The surface that the starting binder covered on this chromate resistance protein, from a Chloroflexota bacterium, had two parts. Two binder helices lay against a short target helix and the loop following it, while the binder's long, aspartate-rich tail reached a neighboring patch bearing several lysines and arginines. Every structure here, and every gain, loss or tie, is a computed estimate rather than a measurement.

Target sequence: MKWMTKSGLKVGRIGCAWLIARYIDHQPQFVFCDEADMPAEALRRGAILFHIDGSEYTREGTESSFEVLLRKSNLTKNPALVLLSHIVGTADVKTSPHQRPEGAGLRALCDGLGWRYPDDDNQIIVEGFSYYDSFYQWCERQVALGRN

Starting binder: QEFRLSRSEYESLSPKAQELYRIILESGDDDNLQGVKRNYSYFRYAAAKAAGSSSSSSSDYYDDDDDDDDDDRRRRR

Here is the predicted structure of the unmutated complex.
């Protein structure tokens, strides 16, 4: 499936792409474009939009796009993904009710990654997925220890 | 049919988007037609935003913060 979001990836869009690639679509094709081109490109490609205002898989109130995507994909029964979603929610939404201390660190790492690759979202995906793989492993350990 | 927009859905598209839809429809590419139907709510939102019906992004989100919008802030002192 083709999945599309705005270029210049940050924590929320990297997280959603990770969730898609690991749990939702085993052969994703990610397309990144400028918001000004988005209506024409989404139409031409027939891509599933994520983290785009007005689309189905985007922020809703205090829920980040990651939390919305997790819920709408029926993945909330995985407690490690739920814990990770609270971290991403904190990193992406100032008014998140979950407020995890890890969120600011994850946001800072993803911001730094964007500064390292200002014009290469595909490279951001490659390295950013490693951040999310590591945080997911950490979340599994927290769940196993009863700390979620 | 389940791949095609209704008349009112089609009329909600911008003129440029209507032209692209007609090209896709004539090509018979069912995957692209399904994508257009899936994204109808977004196309309505994008048309409304272009007409000035939508406000800018909320300050409740970190990557929508005014301080991070370099395109509007390209000015020099």

Binder helix 2 met target Leu43, and helix 3 ran across target Pro39 to Ser55. The tail lay along target Ala91 to Thr95. Each step made substitutions in the binder, starting from the best design so far.

## Step 1: Position 73

With p.Arg73Tyr, the design scored about level with the starting binder and was not kept. Neither side chain made steady contact with the target from this far end of the tail, which probably explains the indifference.

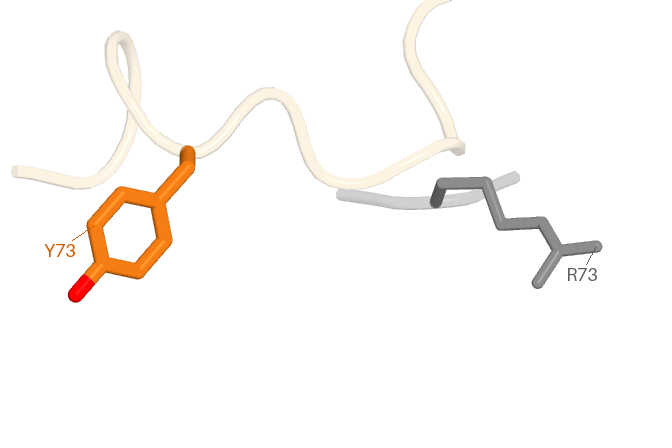
Close-up of p.Arg73Tyr, with the old side chain gray and the new one orange; target residues, blue in these views, are too distant to appear here. Each close-up shows one of several predicted models, with close polar atoms joined by dashes; the text counts only contacts that most of the models share.

## Step 2: Position 59

The substitution p.Ser59Asp left predicted binding essentially unchanged, so the starting binder stayed. Both residues hydrogen-bonded to target Lys94 through their backbone, an interaction that needs no particular side chain.

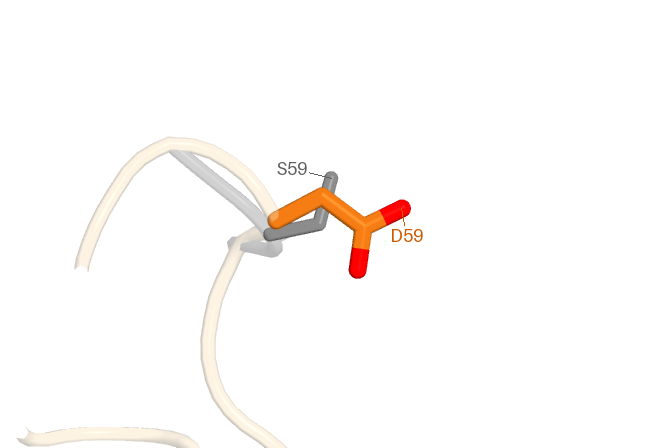
Close-up of p.Ser59Asp, with no target residue near enough to draw.

## Step 3: Position 32

Next came p.Asn32Lys, which scored far above the start and was carried forward. Like asparagine, this helix 3 lysine hydrogen-bonded to the backbone of target Arg44. Around it, binder Ala17 gained contact with target Ala40, Leu20 moved from target Leu43 to Ala40 and Arg44, and Arg38 reached target Met1. A longer, charged donor may have let the helices settle better, though the contacts do not establish why the gain was so large.

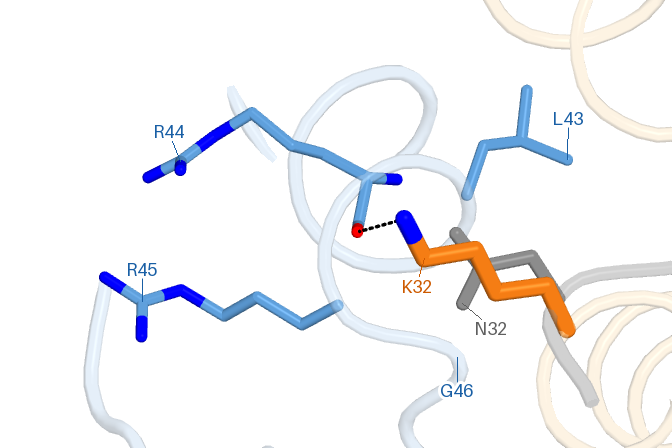
Close-up of p.Asn32Lys beside target Leu43, Arg44, Arg45 and Gly46.

## Step 4: Positions 20, 38, 39 and 70

Combining p.Leu20Ile, p.Arg38Lys, p.Asn39Asp and p.Asp70Ser gave a design predicted to bind far more weakly, and it was dropped. Binder Asn39 had hydrogen-bonded to the backbone of target Ala47 and Leu49; aspartate, lacking the amide's donor group, kept only the Leu49 bond. Binder Lys38 lost target Met1, Ile20 shifted to target Leu43, and Ser70 lost a bond to target Trp115. Any of these could have contributed.

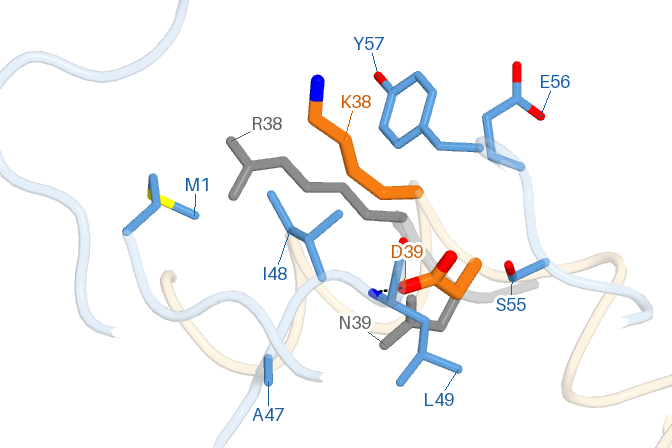
Close-up of p.Asn39Asp and p.Arg38Lys near target Met1, Ala47, Ile48 and Leu49.

## Step 5: Positions 20, 61, 64 and 67

A variant with p.Leu20Lys, p.Tyr61Lys, p.Asp64Glu and p.Asp67Ser scored below the best design so far and was discarded. The pose moved. Binder Tyr61 had rested on target Arg59 and Val93, whereas lysine only grazed the surface, and Glu64 lost the aspartate's salt bridge to target Arg59. A loosened tail is one possible cause.

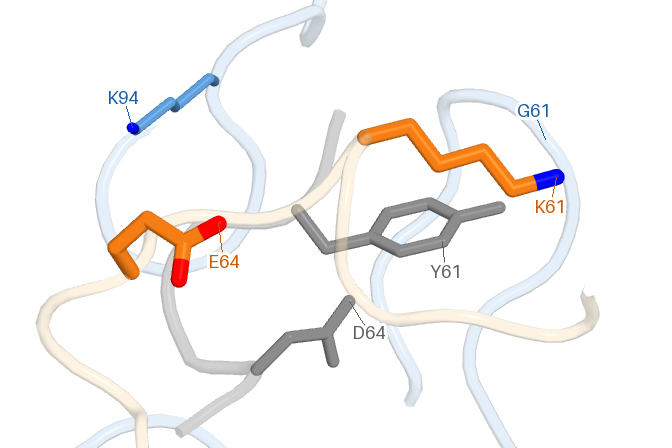
Close-up of p.Asp64Glu and p.Tyr61Lys near target Gly61 and Lys94.

## Step 6: Positions 42, 59, 62 and 63

Together, p.Tyr42Leu, p.Ser59Gln, p.Tyr62Trp and p.Asp63Gln scored far below the best design so far and were abandoned. The binder could not be placed reliably. Two well-connected rings had changed at once: binder Tyr42, against target Pro39, Leu49, Ile52 and Ser55, and Tyr62, against target Ala91 to Lys94 and Arg107.

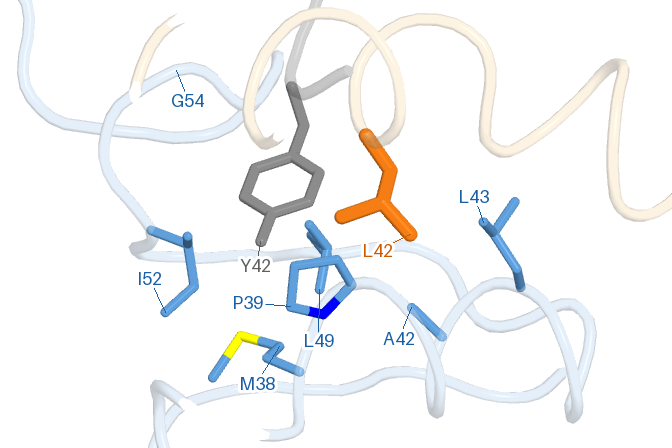
Close-up of p.Tyr42Leu with target Pro39, Leu49, Ile52 and Gly54.

## Step 7: Positions 45, 59, 60 and 63

The set p.Tyr45Phe, p.Ser59Ile, p.Asp60Glu and p.Asp63Tyr roughly tied with the best design so far, which stayed. Binder Phe45 still lay on target Asp53 and Gly54, suggesting the hydroxyl was dispensable. The tail apparently slid by one residue: Tyr63 made the contacts previously seen for Tyr62, which in turn moved onto target Arg59.

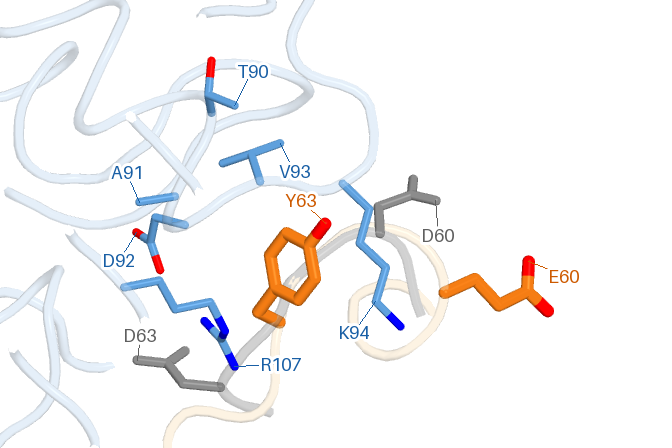
Close-up of p.Asp63Tyr and p.Asp60Glu along target Thr90 to Lys94 and Arg107.

## Step 8: Positions 13, 20, 38 and 39

With p.Leu13His, p.Leu20Met, p.Arg38Trp and p.Asn39Asp, predicted binding was far weaker, and the variant was set aside. No dependable pose emerged, so new contacts could not be read. As in step 4, binder Arg38 and Asn39 were both replaced, hinting that their hold on target Ala47 to Leu49 mattered.

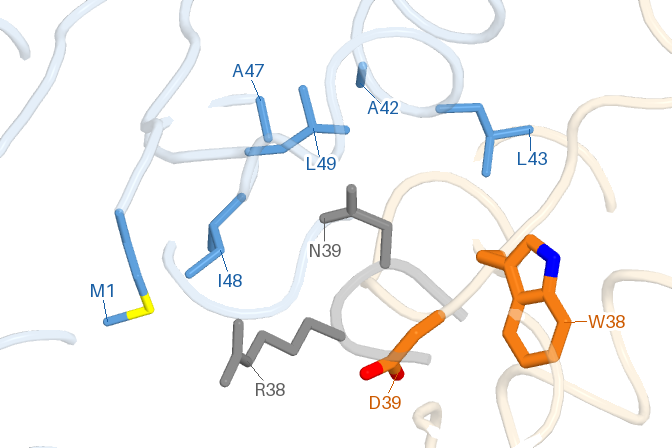
Close-up of p.Asn39Asp and p.Arg38Trp near target Met1, Ala47, Ile48 and Leu49.

## Step 9: Positions 16, 20, 31 and 66

The design carrying p.Lys16Ala, p.Leu20Ala, p.Asp31Glu and p.Asp66Ser was predicted to bind more tightly and became the best design so far. Both new helix 2 alanines lightly touched target Ala40 and Arg44, and binder Ala17 gained target Pro39. Binder Glu31 and Ser66 made no lasting contact. Small, helix-friendly residues may have let the two helices sit closer, although no substitution was tested alone.

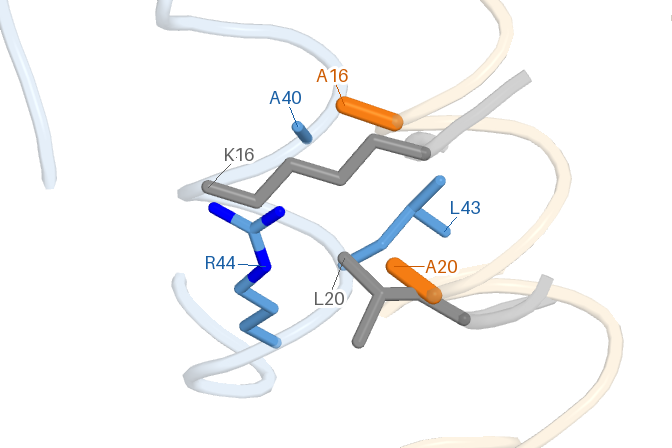
Close-up of p.Leu20Ala and p.Lys16Ala facing target Ala40, Leu43 and Arg44.

## Step 10: Positions 59, 63, 65 and 70

Introducing p.Ser59Val, p.Asp63Met, p.Asp65Glu and p.Asp70Glu made no clear difference to predicted binding, and none was retained. Binder Asp63 had formed a salt bridge with target Arg59 while sitting near the like-charged target Asp92. Methionine removed both attraction and repulsion, which may have offset each other.

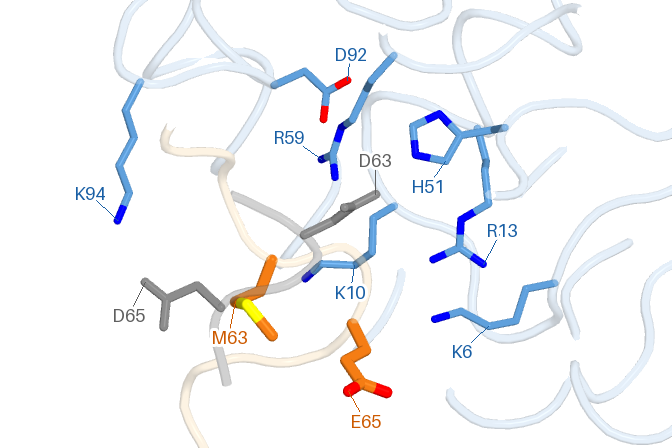
Close-up of p.Asp63Met and p.Asp65Glu near target Lys10, Arg13, Arg59 and Asp92.

## Step 11: Position 60

On its own, p.Asp60Leu scored about the same as the best design so far and was left behind. Leucine lost contact with target Thr95 but preserved the backbone-to-backbone hydrogen bond with target Lys94. The acidic side chain seemed to add little.

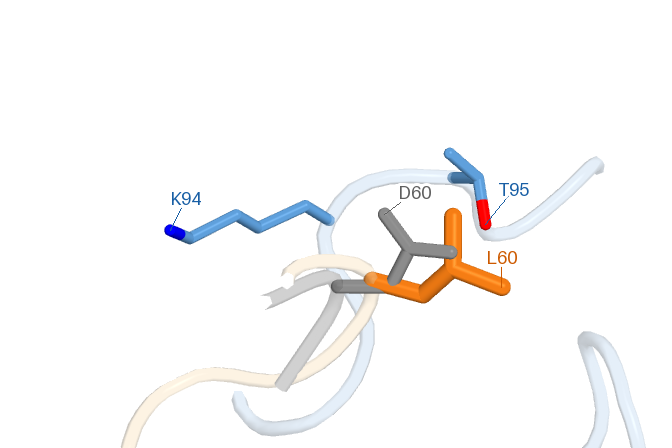
Close-up of p.Asp60Leu beside target Lys94 and Thr95.

## Step 12: Positions 17, 38 and 42

The trio p.Ala17Met, p.Arg38Met and p.Tyr42Ser was predicted to bind far more weakly and was rejected. Its placement was too uncertain to interpret. Serine could hardly fill the space of binder Tyr42, and methionine might crowd the spot where binder Ala17 met target Pro39 and Ala40, but both explanations remained conjecture.

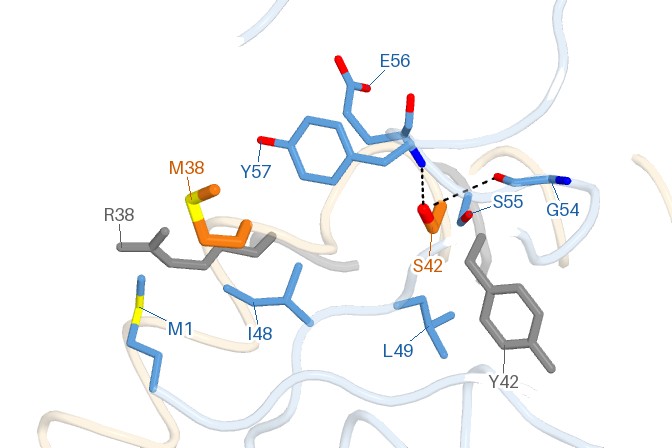
Close-up of p.Tyr42Ser and p.Arg38Met near target Ile48, Leu49, Gly54 and Ser55.

## Step 13: Positions 32, 35, 59 and 61

After p.Lys32Ile, p.Gly35Lys, p.Ser59Gln and p.Tyr61Asn, the design scored far below the best design so far and went no further. Isoleucine has no side-chain donor, and the bond from binder position 32 to the target Arg44 backbone disappeared. Binder Lys35 pressed against target Gly46, while Asn61 kept target Arg59 but lost Val93. Given step 3, losing Lys32 was a plausible contributor.

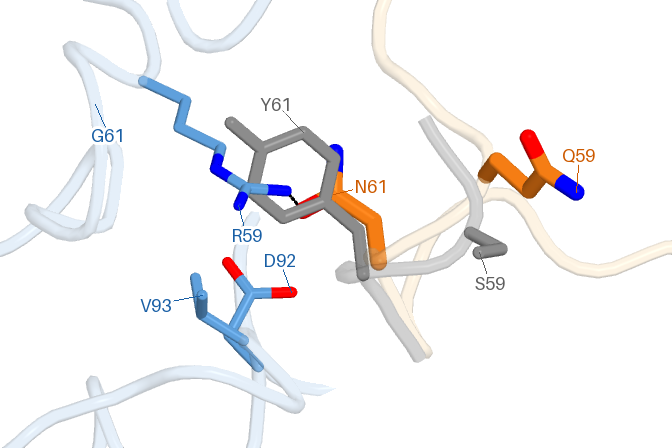
Close-up of p.Tyr61Asn and p.Ser59Gln near target Arg59, Gly61, Asp92 and Val93.

## Step 14: Positions 21, 59 and 63

Weaker binding was predicted for p.Tyr21Leu, p.Ser59Phe and p.Asp63Ala, which were not adopted. Binder Leu21 still touched target Leu43, but Phe59 and Ala63 held no steady contacts. The binder also shifted, breaking the hydrogen bonds from its Lys32 and Ser41 to the backbone of target Arg44 and Glu56. Since positions 59 and 63 had tolerated change before, this displacement may have mattered more.

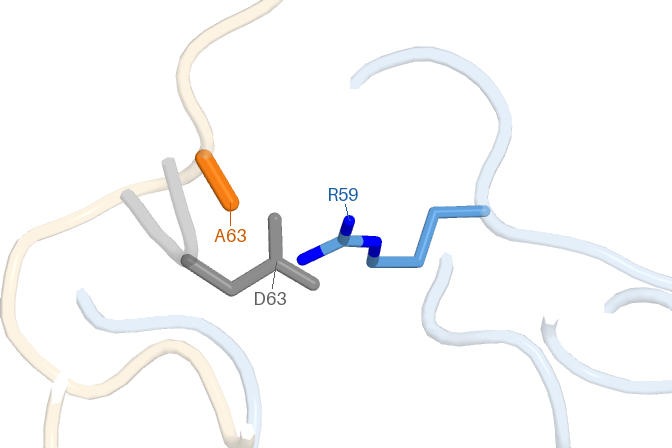
Close-up of p.Asp63Ala near target Arg59.

## Step 15: Positions 16, 39, 45 and 65

A design bearing p.Ala16Val, p.Asn39Trp, p.Tyr45Leu and p.Asp65Gln scored far below the best design so far and was dropped. It found no convincing pose. Tryptophan is unlikely to reproduce the paired backbone bonds of binder Asn39, though removing the Tyr45 ring from target Asp53 and Gly54 could also have hurt.

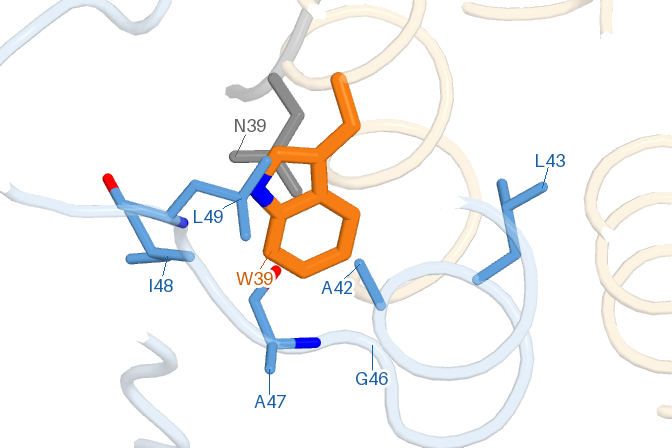
Close-up of p.Asn39Trp, laid onto the earlier pose, near target Ala47, Ile48 and Leu49.

## Step 16: Positions 35, 62 and 65

With p.Gly35Ala, p.Tyr62Trp and p.Asp65Leu, the design scored above the best design so far and replaced it. Binder Ala35 rested on target Gly46, which glycine had only brushed; alanine also generally stabilizes helices. Binder Trp62 kept target Lys94 and Arg107, cationic partners that suit an aromatic ring, but lost the other tyrosine contacts. Leu65 made no steady contact. The credit could not be divided, but Trp62, also present in step 6, was evidently tolerable here.

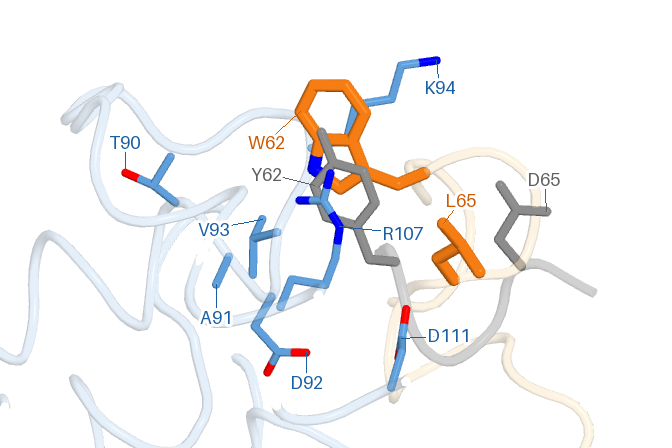
Close-up of p.Tyr62Trp and p.Asp65Leu near target Asp92, Lys94 and Arg107.

## Step 17: Positions 38, 57, 58 and 60

The combination p.Arg38Ile, p.Ser57Met, p.Ser58Gln and p.Asp60Tyr was predicted to bind more weakly and was not kept. Binder Ile38 touched target Ile48, Glu56 and Tyr57 but could not supply arginine's hydrogen bond to Tyr57. The pose changed, and binder Lys32 lost its bond to target Arg44, perhaps adding to the cost.

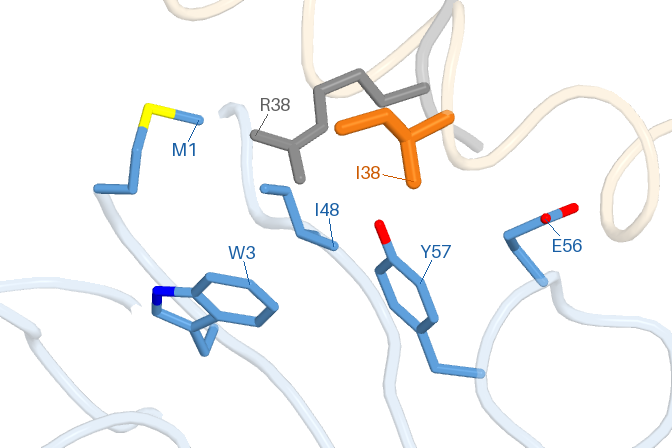
Close-up of p.Arg38Ile near target Ile48, Glu56 and Tyr57.

## Step 18: Position 38

Alone, p.Arg38Asn scored below the best design so far, so arginine stayed. Asparagine retained contact with target Ile48 but lost the hydrogen bond to target Tyr57. Arginine's combination of reach and a broad hydrogen-bonding tip probably suited this site, consistent with the losses in every variant that replaced it.

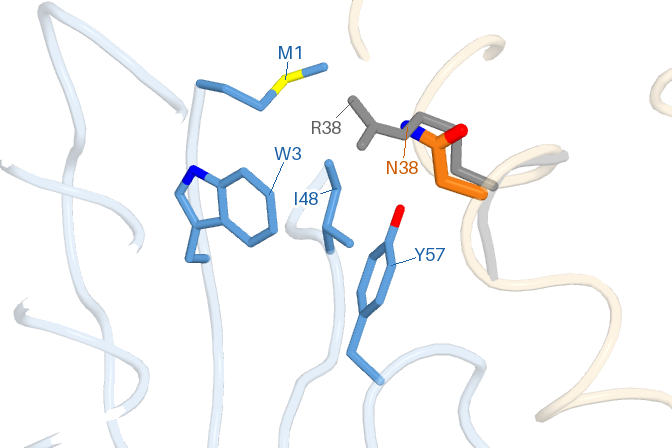
Close-up of p.Arg38Asn with target Met1, Trp3, Ile48 and Tyr57.

## Step 19: Positions 42, 60 and 70

For p.Tyr42Met, p.Asp60Ser and p.Asp70Met, the prediction was far weaker binding, and they were discarded. Binder Met42 kept the backbone bond to target Gly54 and contacts with Leu49, Ile52 and Ser55, but lost Pro39 as the pose moved. Positions 60 and 70 had accepted other changes, making the missing ring the likeliest cause.

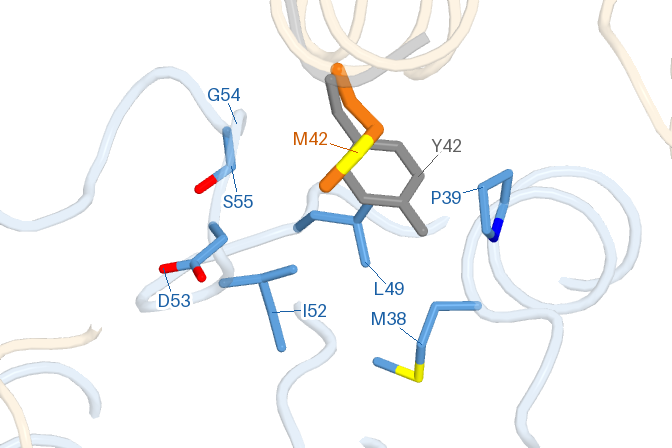
Close-up of p.Tyr42Met among target Pro39, Leu49, Ile52, Gly54 and Ser55.

## The design and its target

The best design overall came from step 16 and carried the substitutions of steps 3, 9 and 16. It scored far above the start, with a confidently predicted interface.

Final binder: QEFRLSRSEYESLSPAAQEAYRIILESGDDEKLQAVKRNYSYFRYAAAKAAGSSSSSSSDYWDDLSDDDDDDRRRRR

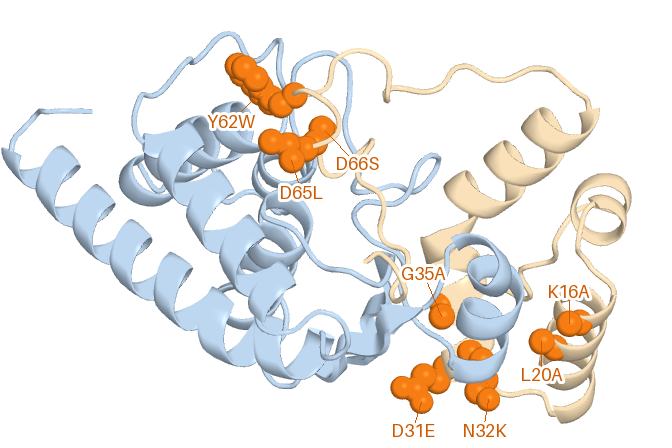
The final complex, with the target pale blue, the binder pale orange and side chains that differ from the start as orange spheres.

The predictions favored a binder anchored by helix 3, with Lys32 bonding to the target Arg44 backbone and Arg38 spanning target Ile48 and Tyr57. Single substitutions supported both choices. Evidence from combined changes favored an amide at binder position 39, for the backbone of target Ala47 and Leu49, and tyrosine at 42, between target Pro39 and Ile52. Alanine appeared to suit binder positions 16, 17, 20 and 35, with larger hydrophobic residues at 21, 24 and 43 covering target Leu43. Aromatic rings fitted binder position 45, over target Asp53 and Gly54, and position 62, against target Lys94 and Arg107. Tail positions 59, 60 and 73 were permissive. The changes to avoid, by these predictions, were replacing binder Lys32, Arg38, Asn39 or Tyr42 and, less certainly, removing the Tyr61 ring or adding bulk where the small residues faced the target.